The surface this binder covers is a patch of helices and loops on a heavy-metal-associated domain-containing protein from Chloroflexota. An arginine projects from one helix, near small nonpolar side chains, a pair of cysteines and a stretch of exposed backbone. The binder is a 77-residue minibinder that meets the patch with its second and third helices. Nothing here has been assayed: all structures and effects on binding are computed predictions.

Target sequence: MEAFMAQAITHDITVLAKAIHCAGCEARIQSVLIKMPGVQDVKADHKTQKISLTLDSENSSIQELKEKLEDLGYSTE

Starting binder: SNLKEFSPKLQAQAPIIEAKAKIAAKKMKTEKDMHMFADELEKEIAKITGEDESEAGIFVDKIALEYYKLAKAGKLN

Computed backbone of the complex, before any changes:
Amino acid sequence: MEAFMAQAITHDITVLAKAIHCAGCEARIQSVLIKMPGVQDVKADHKTQKISLTLDSENSSIQELKEKLEDLGYSTE
Amino acid sequence: SNLKEFSPKLQAQAPIIEAKAKIAAKKMKTEKDMHMFADELEKEIAKITGEDESEAGIFVDKIALEYYKLAKAGKLN
């Protein structure tokens, strides 16, 4: 049973309005999202306005992650 | 806003942060401006309180988001 390798996926969320301003924003986003269900890694990048997520596909929700970002004041595509 | 989940030391800073956010929100055009306000304040608030820098920044962000939303809705005096 080798389900672990099949469960990890990557997904990018694009942030609007260039709202990720600098390293401070990156650290805040990362500290919040890493605590959410199924999130294994988070890299926020103020240069690309992308949040790159490594997720356990069976225990994560992209919609919930986007809703959390909206609650923090980061509008997403 | 759900500020009660933050430490008492952070909560004690709320009146000062709110006063600053109310003034700054009148000039905020986008979500980027709102997060820049938190970027500028988070180190000072963390230093005053002894709290983690990202946690202080999230606290400032949540306060600033409230005033930003009021300003965008035309409800900030």
């Amino acid at each position: 049973m080798e389900a672990f390798m099949a469960q990890a996926i990557t997904h990018d969320i694009t942030v609007l309005a260039k709202a990720i301003h600098c390293a401070g924003c990156e650290a805040r986003i990362q500290s919040v999202l890493i605590k959410m269900p199924g999130v294994q890694d988070v890299k926020a990048d103020h240069k690309t306005q992308k949040i790159s997520l490594t997720l356990d596909s069976e225990n994560s929700s992209i919609q919930e992650l986007k809703e959390k970002l909206e609650d923090l004041g980061y509008s997403t595509e | 806003s759900n500020l009660k989940e933050f430490s008492p030391k952070l909560q004690a800073q709320a009146p000062i942060i709110e006063a600053k956010a109310k003034i700054a929100a009148k000039k905020m055009k986008t979500e980027k401006d709102m997060h820049m306000f938190a970027d500028e304040l988070e180190k000072e608030i963390a230093k005053i309180t002894g709290e983690d820098e990202s946690e202080a920044g999230i606290f400032v962000d949540k306060i600033a988001l409230e005033y930003y939303k009021l300003a965008k809705a035309g409800k900030l005096n």

At the start, binder D39, E42 and D61 form salt bridges with target R28, while binder H35 lies against target A19, C25, G73 and Y74. Each candidate is made from the working design, the best so far, and compared with it.

## Candidate 1: E42A, S54I and L65W

With E42A, S54I and L65W, the binder is predicted to grip the target better. A42 gives up the salt bridge to target R28, while I54 keeps serine's contact with that arginine and adds target A27. W65 still covers target G73, but its larger ring also reaches L72 and hydrogen-bonds to the backbone of E70.

Elsewhere, binder E55 pairs with target K35 and binder K62 meets target L72, while binder E31 and D39 lose their contacts with target G73 and C22, respectively. Broader nonpolar contact plausibly helps, though no single change can take the credit. All three are carried forward.

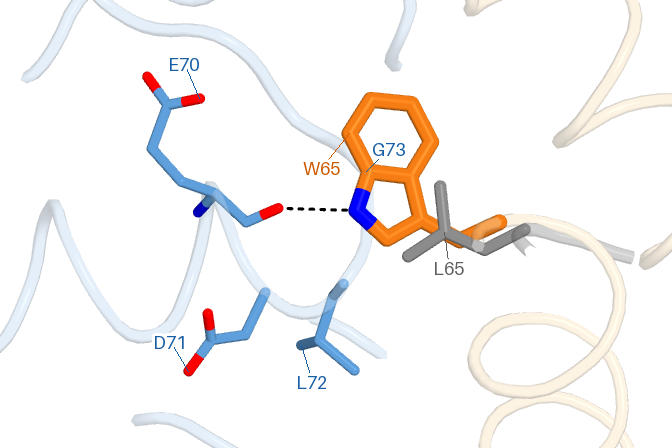
L65W beside target E70, D71, L72 and G73, with the old side chain in gray, the new one in orange and target residues in blue. These views use one predicted model apiece and draw its polar contacts as dashes; the text goes by what most predictions agree on, which may be fewer bonds.

## Candidate 2: E31P

The prediction for E31P is an improvement. Glutamate at this helix 2 position hydrogen-bonds to the side chain and backbone of target S75. Proline instead rests against target A17, and binder K32 loses touch with target K18. Exposed hydrogen bonds compete with water, so a compact nonpolar contact may be worth more here. P31 joins the working design.

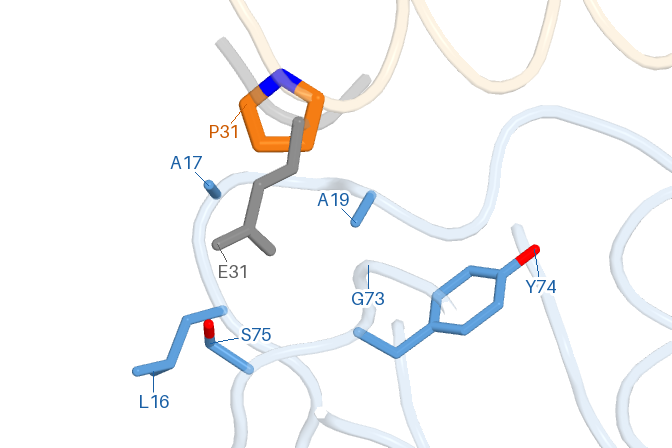
E31P among target L16, A17, A19 and S75.

## Candidate 3: D39Y

Variant D39Y is predicted to be strongly affinity-lowering. The helix 2 aspartate pairs with target R28, whereas tyrosine lies against target G24. The likely cost is the loss of a polar partner for the arginine, perhaps compounded by the bulk of the ring. D39 stays.

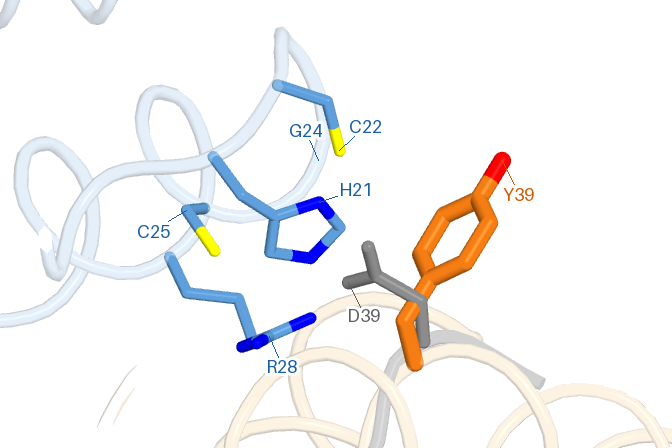
D39Y near target C22, G24 and R28.

## Candidate 4: D39T

With D39T on the binder, computed affinity roughly matches that of the working design. Threonine replaces the salt bridge to target R28 with a hydrogen bond and touches target C22. The backbone of binder H35 also gains a hydrogen bond to R28. Set beside tyrosine, this suggests that a small polar residue can stand in for the charge if the arginine remains engaged. The change is not adopted.

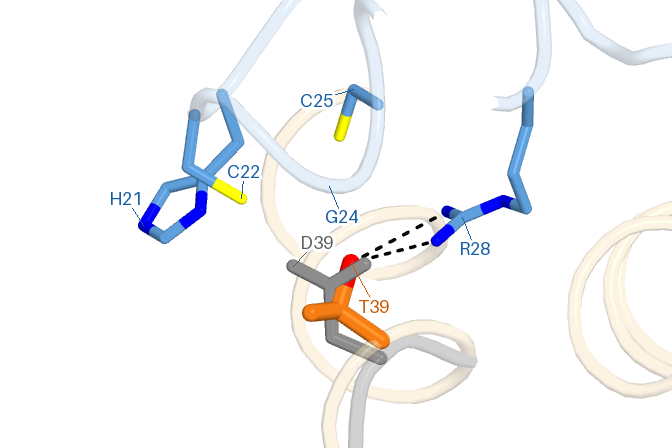
D39T near target H21, C22 and R28.

## Candidate 5: I54L

I54L makes no appreciable difference to predicted binding. On helix 3, leucine covers target A27 and R28 as isoleucine does, and extends to S31. The two isomers appear to supply equivalent nonpolar surface, and the working design keeps I54.

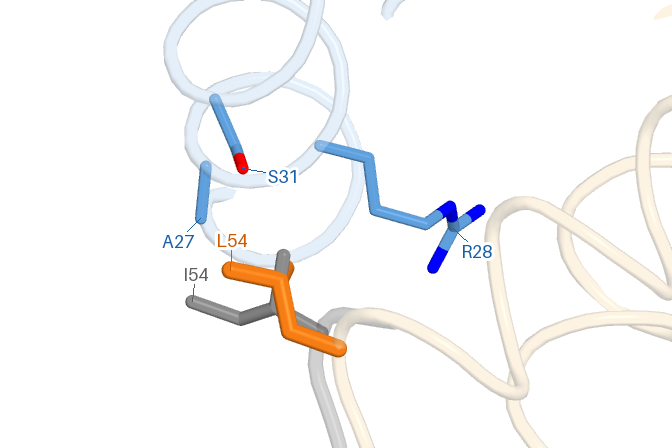
I54L opposite target A27, R28 and S31.

## Candidate 6: A38S, I58Q and D61N

With A38S, I58Q and D61N, the modelled grip is far weaker. Binder position 38 only grazes target R28 before and after. Q58 keeps target V32 and hydrogen-bonds to S31, but no longer lies along R28. N61 trades its salt bridge with R28 for a hydrogen bond to the backbone of target L72.

Binder P31 also leaves target A17, and binder E55 parts from target K35. Reduced support for the arginine is a plausible cause, although the three changes cannot be separated here. None is kept.

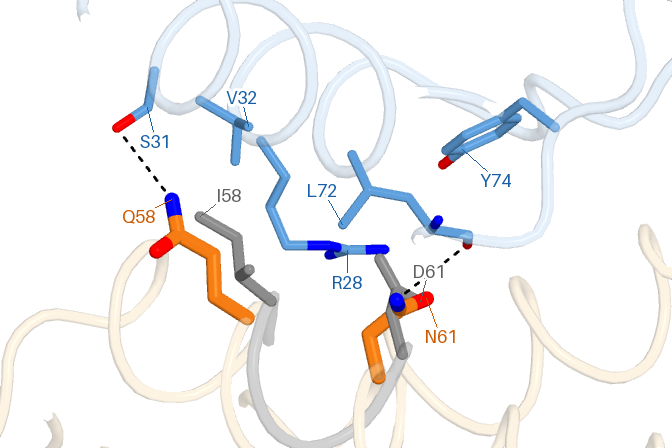
I58Q and D61N with target R28, S31, V32 and L72.

## Candidate 7: G57D

G57D amounts to a large predicted setback. The helix 3 glycine has only marginal contact with target R28, and with aspartate there the complex cannot be modelled reliably. An acid near arginine might seem attractive, but it may find too little room, or be repelled by binder D39 and D61. G57 remains.

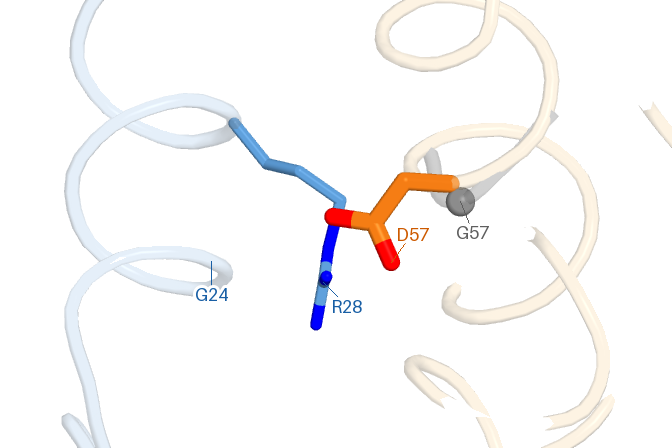
G57D laid onto the working design's pose, near target G24 and R28.

## Candidate 8: P31M, D39E and I58F

The variant combining P31M, D39E and I58F is computed to be sharply affinity-lowering. The original residues contact target A17, R28 and V32, but the variant has no dependable pose from which to read new contacts. Every replacement is larger, so crowding is a reasonable guess, even with the charge at binder position 39 preserved. The set is discarded.

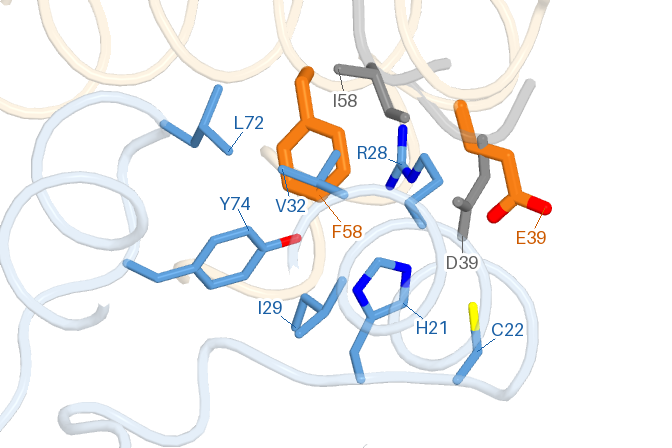
I58F and D39E with target H21, C22, R28 and V32.

## Candidate 9: D61N

With D61N alone, predicted affinity falls below that of the working design. Asparagine has nearly the shape of aspartate but no charge. It loses the salt bridge to target R28 and turns to target L72, touching it and hydrogen-bonding to its backbone. Binder D39 gains a hydrogen bond to target H21, while binder P31 loses target A17. The new neutral contacts apparently fail to repay the lost ion pair, so D61 is retained.

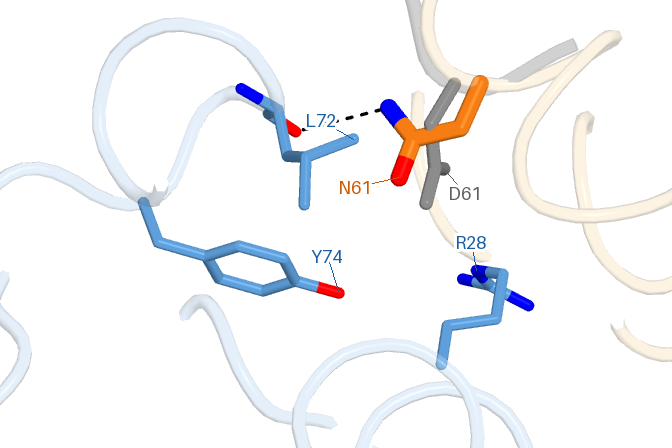
D61N beside target R28, L72 and Y74.

## Candidate 10: E55Q

E55Q leaves the expected binding about the same. A hydrogen bond to target S31 replaces the salt bridge from helix 3 to target K35. Here an acid can become an amide without evident cost, which suggests that this ion pair matters less than the one binder D61 makes. The working design keeps E55.

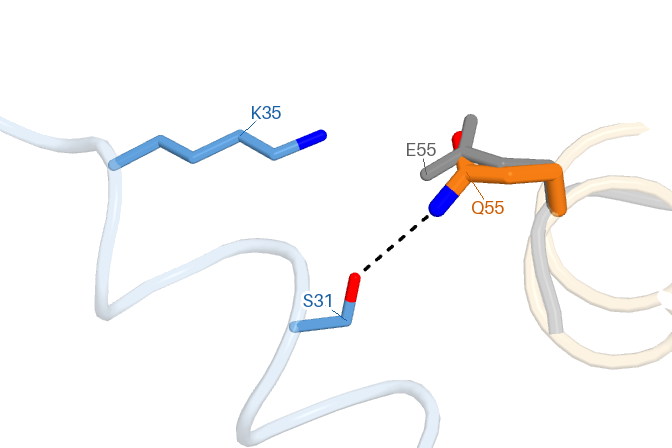
E55Q with target S31 and K35.

## Candidate 11: I54E, I58D and W65G

With I54E, I58D and W65G, the binder is predicted to hold the target far less well. The isoleucines cover target A27, R28 and V32, and the tryptophan covers L72 and G73. No credible bound arrangement emerges without them. Together the changes strip nonpolar surface from helix 3 and introduce charges that are costly to bury, which probably outweighs any attraction to R28. None is carried forward.

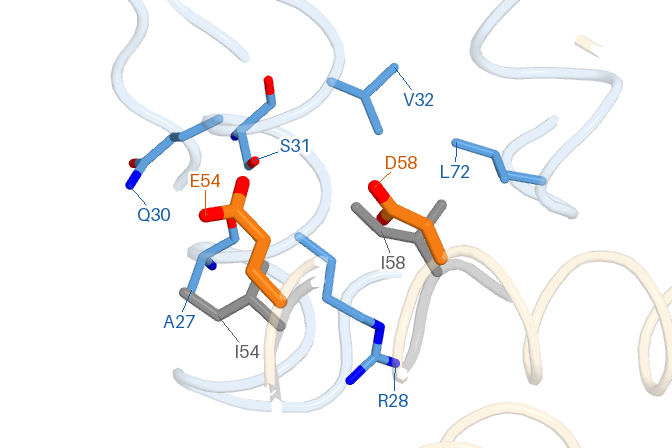
I58D and I54E laid onto the working design's pose, opposite target A27, R28, S31 and V32.

## Candidate 12: M36A, A38G and G57S

The computed result for M36A, A38G and G57S is a major setback. A36 retains little of methionine's contact with target H21, and G38 loses alanine's faint contact with target R28. S57 touches and hydrogen-bonds to that arginine, but binder I54 loses contact with it, while binder W65 gains target D71. Lost packing and a helix loosened by glycine could both contribute. The working design is unchanged.

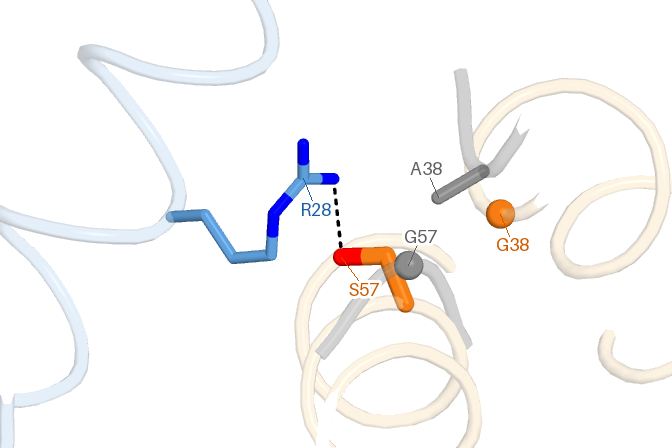
G57S and A38G around target R28.

## Candidate 13: A38L

Variant A38L is modelled as strongly affinity-lowering. Alanine on helix 2 just brushes target R28, and leucine makes no lasting target contact. The effects appear elsewhere: binder H35 loses target C25, and the hydrogen bond from binder W65 moves from the backbone of target E70 to that of L72. Binder K62 approaches the like charge of target K68, and binder D39 gains a hydrogen bond to target H21. The added bulk seems to shift how the binder sits, and A38 stays.

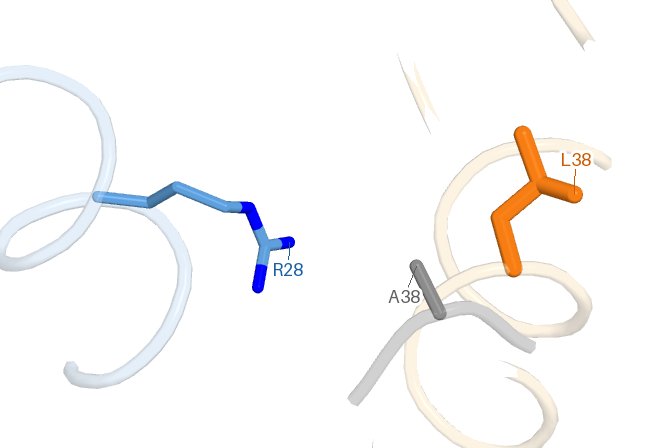
A38L near target R28.

## Candidate 14: I58V

With I58V on the binder, expected affinity stays level with the working design. Valine is one carbon smaller yet still contacts target R28 and V32, and the backbone of binder H35 gains a hydrogen bond to R28. A compact, branched nonpolar side chain seems sufficient. I58 is kept.

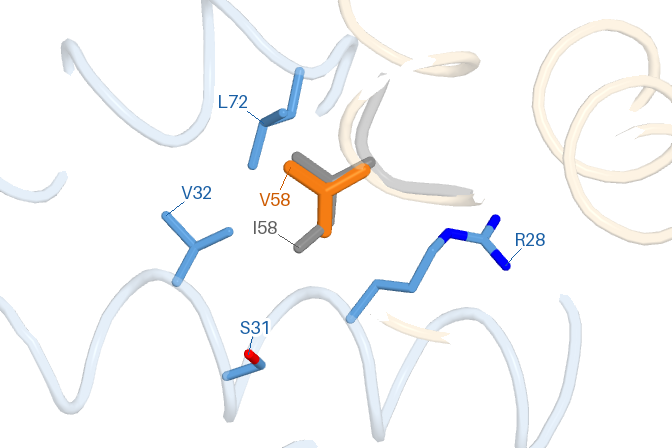
I58V opposite target R28, S31, V32 and L72.

## Candidate 15: D61W

D61W makes predicted binding far worse. It removes the aspartate that pairs with target R28, and the binder can no longer be placed with confidence. The penalty exceeds that of asparagine, suggesting that a large ring adds a steric problem to the loss of charge. The change is dropped.

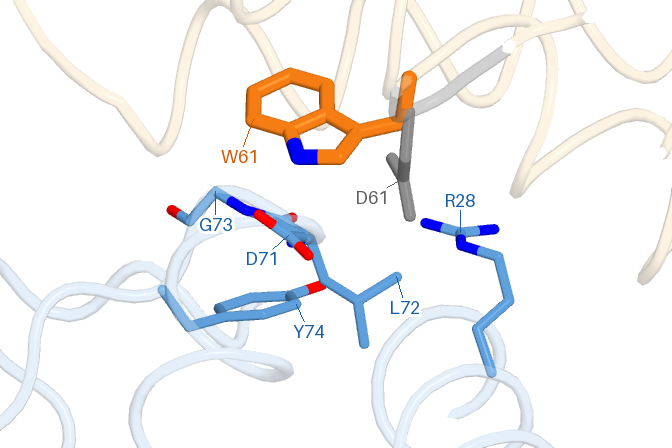
D61W among target R28, D71, L72 and Y74.

## Candidate 16: H35L

With H35L, the binder is expected to grip the target much more weakly. Histidine nestles among target A19, C25, G73 and Y74, hydrogen-bonding to Y74 and to the backbone of G73. The leucine variant yields no trustworthy pose. Its side chain cannot form those bonds, so the site probably needs the polar, flat ring as well as its volume. H35 is retained.

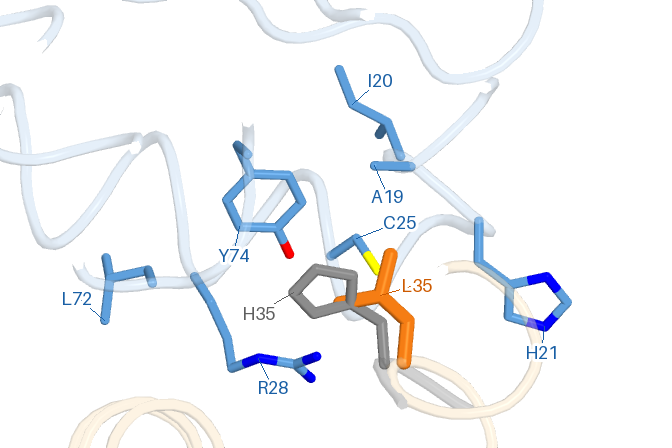
H35L laid onto the working design's pose, among target A19, C25, L72 and Y74.

## Candidate 17: M34Q, G57A and D61A

M34Q, G57A and D61A together are a severe predicted setback. In the working design, M34 skims target L72 and G73, G57 lies close to target R28, and D61 pairs with it. The variant's placement is too uncertain to assign contacts. Losing the acid and filling the space at glycine would fit earlier results, but neither effect is isolated here. These changes are set aside.

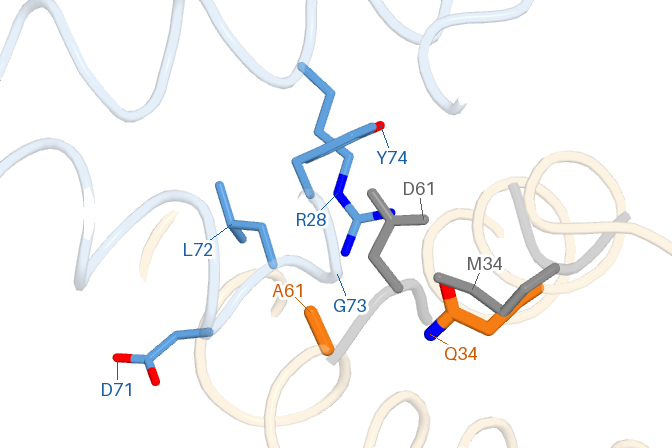
D61A and M34Q with target R28, L72 and G73.

## The resulting design

The best design is candidate 2, which carries E31P, E42A, S54I and L65W and is predicted to bind far better than the starting binder.

Final sequence: SNLKEFSPKLQAQAPIIEAKAKIAAKKMKTPKDMHMFADELAKEIAKITGEDEIEAGIFVDKIAWEYYKLAKAGKLN

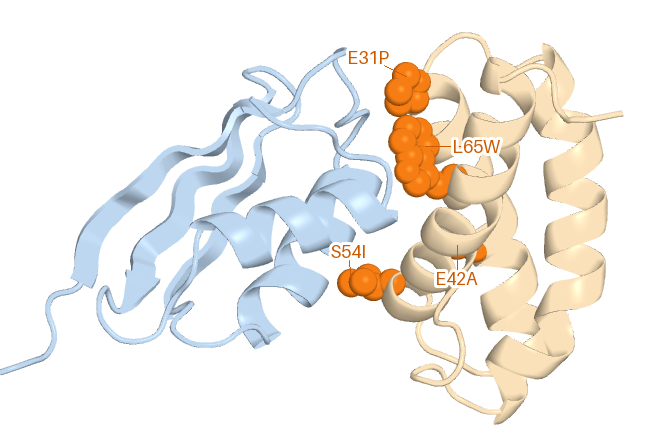
The whole final complex, with the target in pale blue, the binder in pale orange and side chains that differ from the start as orange spheres.

## What the target wants from a binder

The predictions favor a binder that surrounds target R28 with short polar side chains and compact nonpolar ones. Aspartate is preferred at binder position 61, while position 39 accepts aspartate or threonine. Isoleucine or leucine at 54 and isoleucine or valine at 58 cover the arginine and its neighbors on the target helix. The charge at binder position 55 appears dispensable.

Toward the target's loops, the predictions favor histidine at binder position 35, where it combines packing with hydrogen bonds, and proline at 31, against target A17. Binder M36 covers target H21 and binder W65 covers target L72 and G73, although neither has been tested alone.

The changes to avoid are bulky rings at binder positions 39 and 61, loss of the charge at 61, leucine in place of H35, and wholesale removal of the nonpolar face of helix 3. Binder A38 and G57 are best left as they are: they hardly contact the target, yet every candidate that alters either is predicted to bind far worse.